Client: A helix-borne tyrosine stands out at this site, alongside a valine and a glycine-rich loop. The target is a bacterial FeS cluster biogenesis domain-containing protein, and the binder is a nanobody.

Target sequence: MNLFEITDEAKNQIEKLLKKNPGKYAVSLAVNGGGCAGFKYEWGFADTKESIAGGDHIEDWQTGRFVVDEVSMMYIAGTKIDFVEETFGSQFEISNPNSKASCGCGESFGV

Starting nanobody: QVQLQESGGGLVQPGGSLRLSCAASGTTIRNKPLGWYRQAPGKERELVASILPGDRTAYAESVEGRFTISRDNVKNTLYLQMNSLKPEDTAMYYCRDARSFSWGQGTQVTVSS

Co-folded model of the target and the binder:
Amino acid sequence: MNLFEITDEAKNQIEKLLKKNPGKYAVSLAVNGGGCAGFKYEWGFADTKESIAGGDHIEDWQTGRFVVDEVSMMYIAGTKIDFVEETFGSQFEISNPNSKASCGCGESFGV
Amino acid sequence: QVQLQESGGGLVQPGGSLRLSCAASGTTIRNKPLGWYRQAPGKERELVASILPGDRTAYAESVEGRFTISRDNVKNTLYLQMNSLKPEDTAMYYCRDARSFSWGQGTQVTVSS
């Protein structure tokens, strides 16, 4: 199932976020309008397992969980989700090989 | 804090119409991918209509041609116009914030003679 790629670095950061936020069930990724490709990615959390509907996408590797709502999946399919170090901090980066725009599409996710 | 409030449900006869509203606060809905979901008794919640950036829309096969999703960016409100309602459309209808997975309280639609 290769809907998108999520790197070990991104998985590790998701695990850290969940450990720091024990009341949260999973890290979420959604889209909004704007940004380089006419949309931008927004990170958040799903508070409970019950908030996830049957058509949503879930990645569960036992030590971490990542969810994408069904409507947003169109914009996330085919992407690579990574976590990288930057001069002023670390951030998730999302790249899409089919995008004509080249920019850091991930936003910093505060810890 | 994102808050969602669904309204506009009620009891209607088969063939009737309703317009549902989902008023949002704590976020703007402009250009967000958003959806209407429903949950019939004993079933999981399912997506029935979605609206994407650029206002492209998609529908579940069971409602296509009968339901229309739209939004009003000034009122920050998502709508679902439901026409030609059938008993099988009976469900609690919800909107959800995609980033927080936060649901509204829902609005009941009951289609019955």

Consultant: Every structure and outcome here is computed, with no measured affinity behind it. Numbering runs sequentially along each chain, not by an antibody scheme. All edits are to the binder, and the baseline is the best design so far.

Client: Compare the P33→I, P53→M and R99→G variant with the start: which binds more tightly?

Consultant: The variant, by prediction, so it becomes the baseline. In CDR1, I33 keeps target V31 and V71, adds Y75, and makes a backbone hydrogen bond to N32, plausibly using the amide hydrogen that proline lacks. In CDR2, M53 adds target G33 and F39. In CDR3, G99 gives up target S28 and W43 for a backbone bond to D69. No edit earns the credit alone.

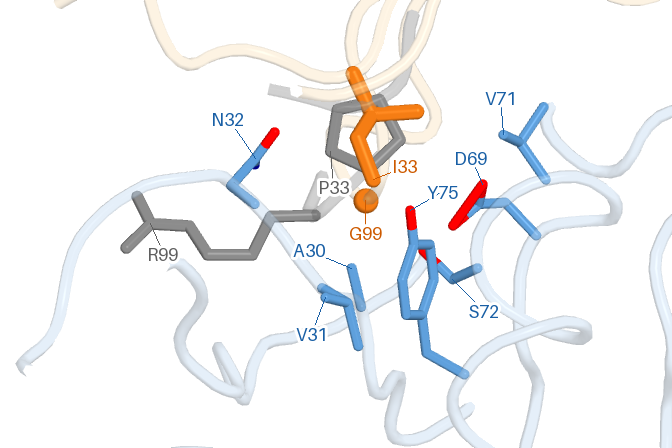
P33→I and R99→G near target V31, N32, D69 and V71, with old side chains gray, new ones orange and target residues blue. In every panel, a dashed line is a polar contact in that particular model; the text follows the consensus of the predictions, so the two can differ.

Client: What are K32→L, I33→P and F101→K likely to do to binding?

Consultant: Likely diminish it, and the modelled pose changes. F101 in CDR3 lies against target A46, I52, V67 and their neighbours, whereas lysine finds no lasting partner, perhaps because that patch is largely nonpolar. P33 keeps only target Y75, and L32 loses a faint touch on target N32.

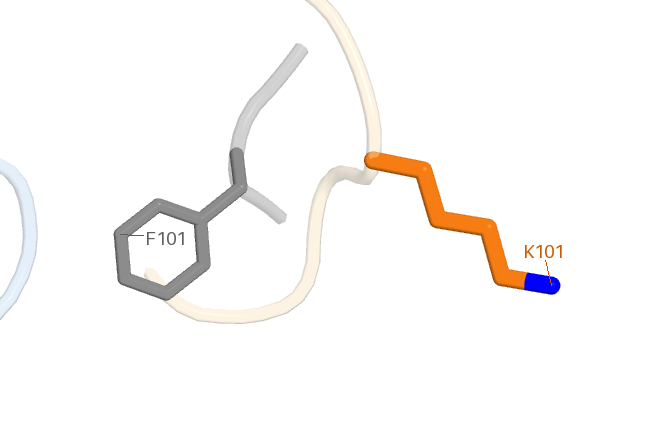
F101→K in an overlay of the two binders.

Client: Which direction does binding move with N31→M, R96→L and A98→Q?

Consultant: Sharply downward in the prediction, with no reliable placement of the binder. In the baseline, R96 of CDR3 forms a salt bridge with target D56 and a hydrogen bond to the S51 backbone. Leucine can offer neither, though replacing N31 beside target G33 or enlarging A98 may also matter.

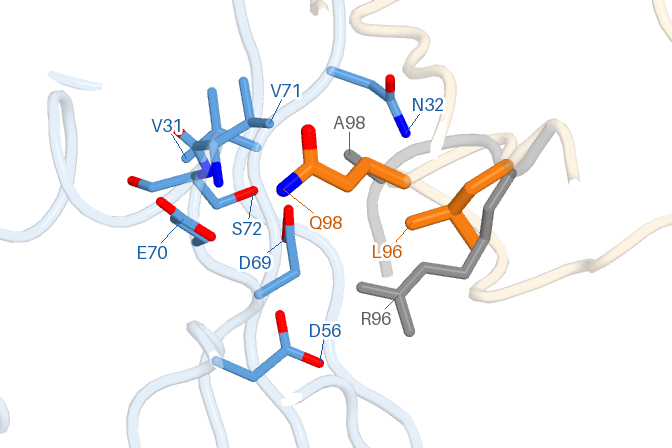
A98→Q and R96→L overlaid near target D56, D69 and S72.

Client: Which binds more tightly, the baseline or a variant with R56→Y, R96→K and F101→I?

Consultant: The baseline, by a wide predicted margin. The variant's docking is uncertain. Lysine keeps the charge at 96 but may miss arginine's hold on both target D56 and S51, and isoleucine may fit the F101 patch poorly. Binder R56, in CDR2, only grazes target M74 to begin with.

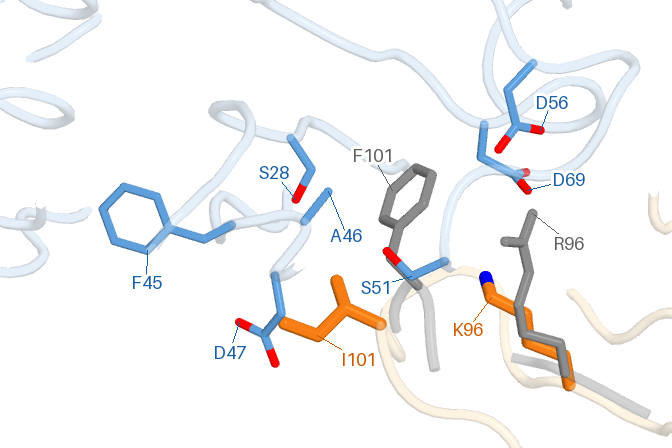
F101→I and R96→K near target A46, S51 and D56.

Client: What should I expect from K32→N, I33→Y and F101→V?

Consultant: Much weaker predicted binding, and no trustworthy pose. Tyrosine may be too bulky where I33 meets target V31 and V71, while valine may be too short to cover target A46, I52 and V67 as F101 does. Binder K32 has little contact to lose.

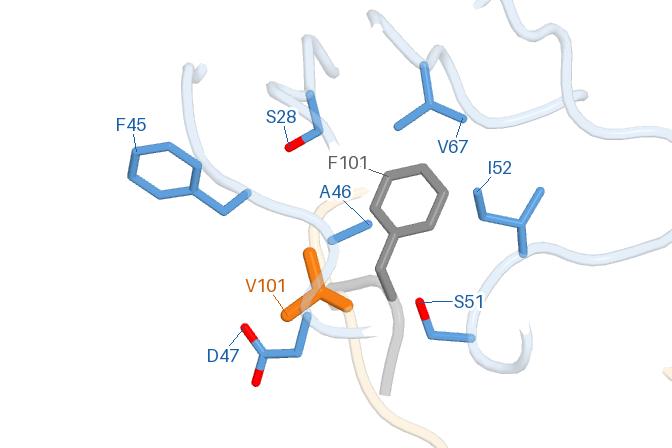
F101→V overlaid near target A46, I52 and V67.

Client: Which way does binding go with I33→L, R56→I and F101→M?

Consultant: Upward, as computed, and this is the new baseline. L33 releases target Y75 but keeps V31, V71 and the bond to N32. I56 gains a nonpolar contact with target F39. M101 holds target S28, A46 and V67 and adds F45, while shedding others, including I52. Elsewhere, binder K32 forms a salt bridge with target E42, and binder L52 trades target M74 for N32 and Y75. The gain belongs to the edits jointly.

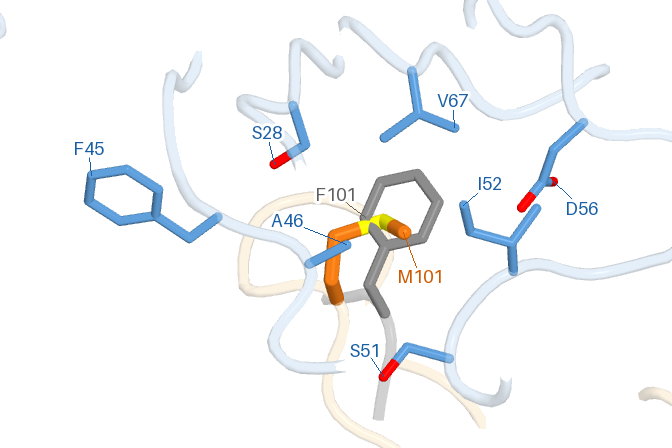
F101→M near target S28, F45, A46 and V67.

Client: Set N31→F, K32→N and M53→P against that baseline: which binds better?

Consultant: The baseline is predicted to. F31 retains the backbone bond to target G33, and P53 touches both G33 and F39. Neutral asparagine at binder position 32, however, loses the salt bridge to target E42, a plausible cost. Binder L33 also slips off target V31.

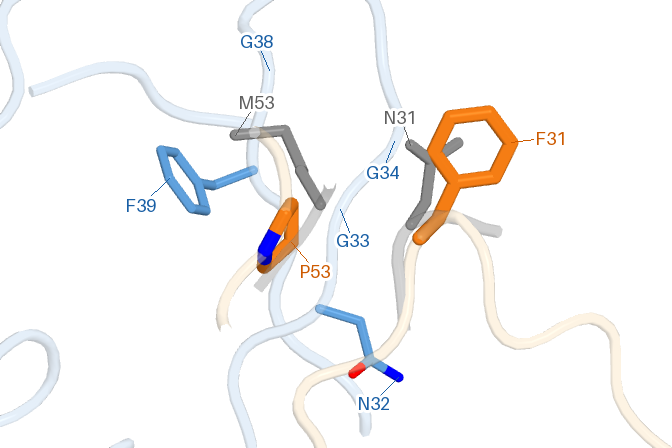
M53→P and N31→F near target N32, G33 and F39.

Client: How are L33→H, R96→N and G99→N likely to affect binding?

Consultant: They are expected to diminish it greatly, and no dependable pose emerges. Histidine brings a polar ring where L33 meets the target's valines, and N96 cannot form a salt bridge with target D56. Asparagine also adds bulk where G99 skims target A30 and G44. Any of these could be responsible.

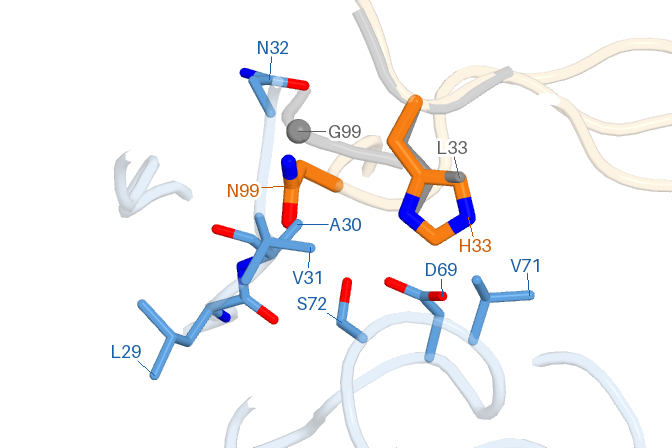
G99→N and L33→H overlaid near target A30, V31 and V71.

Client: Where does binding move with K32→F, L52→R and S100→T?

Consultant: Far downward, by prediction. F32 still touches target E42, but without a charge to pair. In CDR2, R52 hydrogen-bonds to target Y75 yet loses leucine's contacts with N32 and F39. Binder N31 shifts its backbone bond from target G33 to N32, while T100 stays marginal. The new hydrogen bonds apparently do not repay the losses.

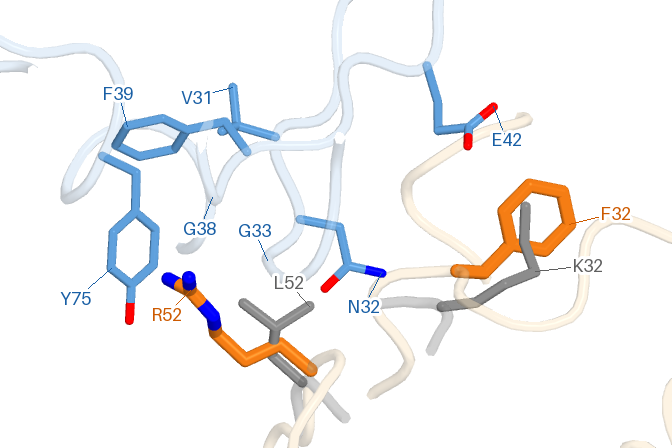
L52→R and K32→F near target F39, E42 and Y75.

Client: Between the baseline and N31→T, L52→K and I56→L, which holds tighter?

Consultant: The baseline, as modelled. K52 leaves target N32, F39 and Y75 for V71 and M74. L56 loses target F39 despite staying nonpolar, and binder K32 loses its salt bridge. T31 preserves the bond to target G33, so the CDR2 edits look the likelier cause.

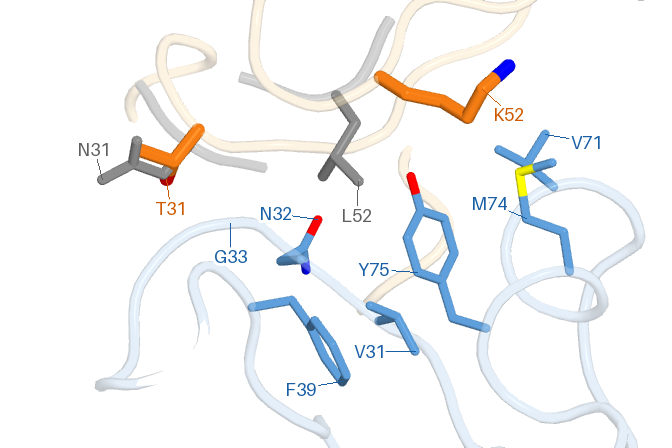
L52→K and N31→T near target G33, F39, M74 and Y75.

Client: What are N31→V, L33→N and R96→G likely to do?

Consultant: Weaken predicted binding severely, leaving the pose unresolved. Glycine removes the side chain that reaches target D56 and S51, and asparagine is a polar substitute for the leucine against target V31 and V71. The effect of valine at binder position 31 cannot be separated from these.

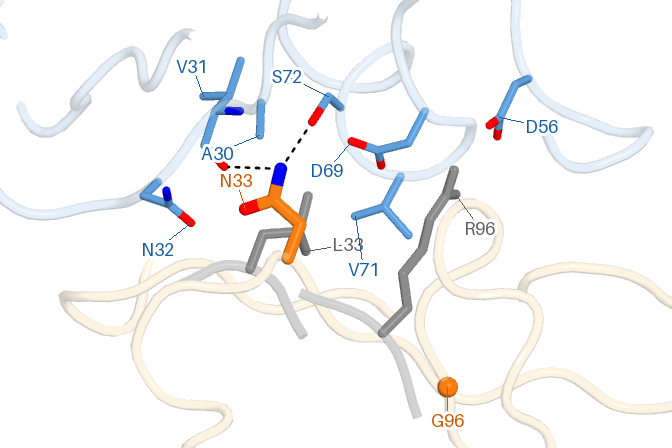
L33→N and R96→G near target V31, D56 and V71.

Client: Which direction does binding take with N31→Q, L33→I and L52→D?

Consultant: Downward, in the prediction. Q31 keeps the bond to target G33, and I33 keeps leucine's contacts while adding target Y75. D52 hydrogen-bonds to that tyrosine but abandons target N32 and F39, suggesting that a short, charged side chain suits this aromatic surface poorly.

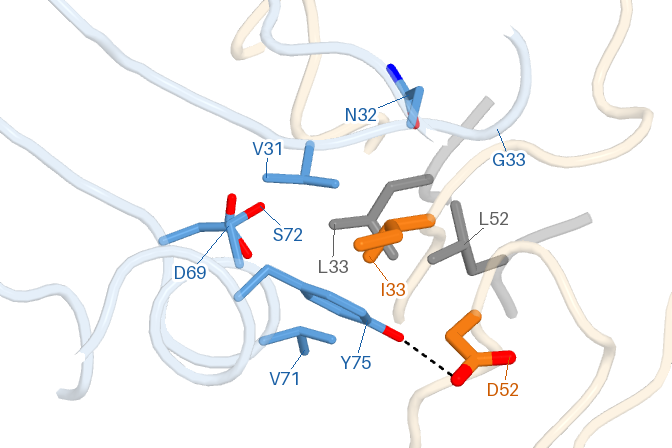
L33→I and L52→D near target V31, V71 and Y75.

Client: Compare N31→D, L33→P and G99→L with the baseline: which binds more tightly?

Consultant: The baseline, by a large computed margin. The variant sits differently, with D31 and L99 making no lasting contact and P33 touching only target Y75. The edited CDR1 residues lose their backbone bonds to target N32 and G33, perhaps partly because proline cannot donate one.

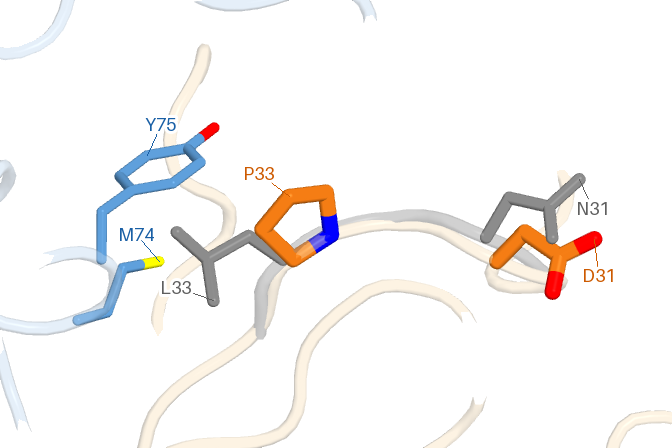
L33→P and N31→D overlaid near target M74 and Y75.

Client: What is the likely effect of N31→S, A98→P and M101→K?

Consultant: A steep fall in predicted binding. S31 keeps the bond to target G33, and P98 rests against target D69. K101 retains target S28 and A46 but loses F45 and V67. Lysine is flexible like methionine, so its charge is a reasonable suspect, though proline may also constrain CDR3.

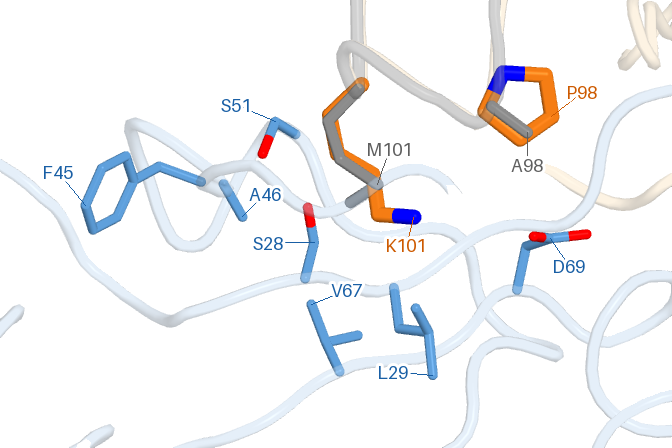
M101→K and A98→P near target F45, V67 and D69.

Client: Which way does binding shift with L33→V, S50→G and L52→F?

Consultant: Downward, as computed. The shorter V33 loses target V31, which F52 picks up while keeping leucine's partners. Position 50 only brushes target V71 either way. Binder M101 loses target V67, and binder D97 approaches the like-charged target E42. These shifts may outweigh the ring's added contact.

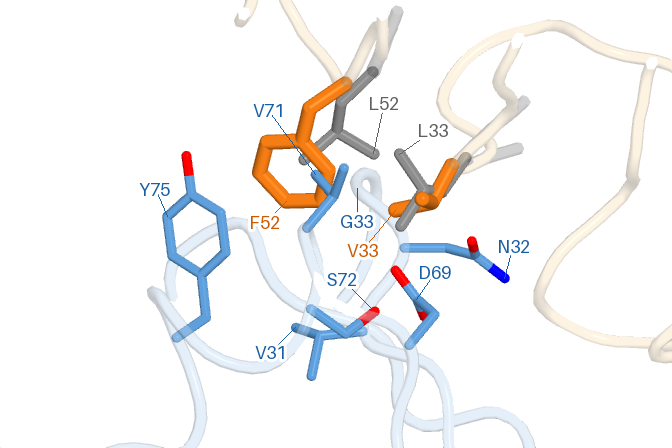
L52→F and L33→V near target V31, N32 and Y75.

Client: What are L52→I, A98→V and S100→D likely to do to binding?

Consultant: Diminish it greatly, by prediction, with no credible pose. Isoleucine changes the shape that meets target F39 and Y75, valine adds bulk near target A30, and aspartate might repel target E42. But A98 and S100 make only faint contacts, so the size of the drop is unexplained.

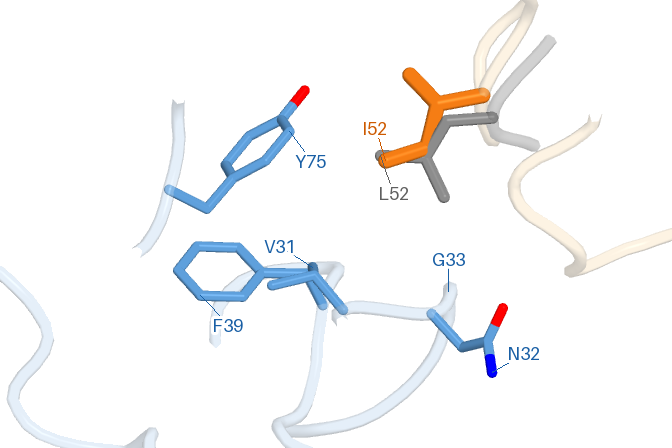
L52→I near target N32, F39 and Y75.

Client: Which design comes out best overall?

Consultant: The one carrying P33→L, P53→M, R56→I, R99→G and F101→M. It is predicted to bind far better than the start, with a confidently modelled interface.

Its sequence: QVQLQESGGGLVQPGGSLRLSCAASGTTIRNKLLGWYRQAPGKERELVASILMGDITAYAESVEGRFTISRDNVKNTLYLQMNSLKPEDTAMYYCRDAGSMSWGQGTQVTVSS

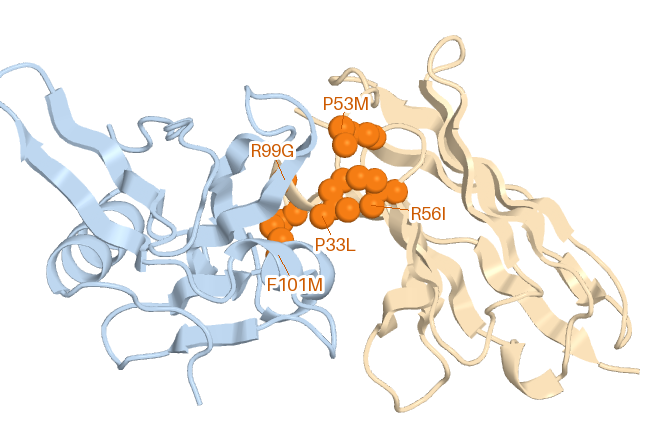
The whole final complex, with the target pale blue, the binder pale orange and side chains that differ from the start as orange spheres.

Client: So what does this target want from a binder?

Consultant: The edits come in groups, so each preference is an inference. The predictions favor leucine or isoleucine at binder position 33, against target V31 and V71, with a backbone free to bond to N32. They favor leucine at 52 and nonpolar side chains at 53 and 56, covering target G33, F39 and Y75. At 101 they favor methionine or phenylalanine, against target A46 and V67.

Among polar contacts, they favor binder R96 reaching target D56 and S51, binder K32 pairing with target E42, and a backbone bond from position 31 to target G33. The binder's framework contributes too, with Y37, E44, R45 and W103 lying along target S51, A53 and G54.

They disfavor charge at binder positions 52 and 101, and proline, polar or aromatic residues at 33. Replacing R96 looks especially risky, since every variant that does so, even with lysine, loses a reliable predicted pose.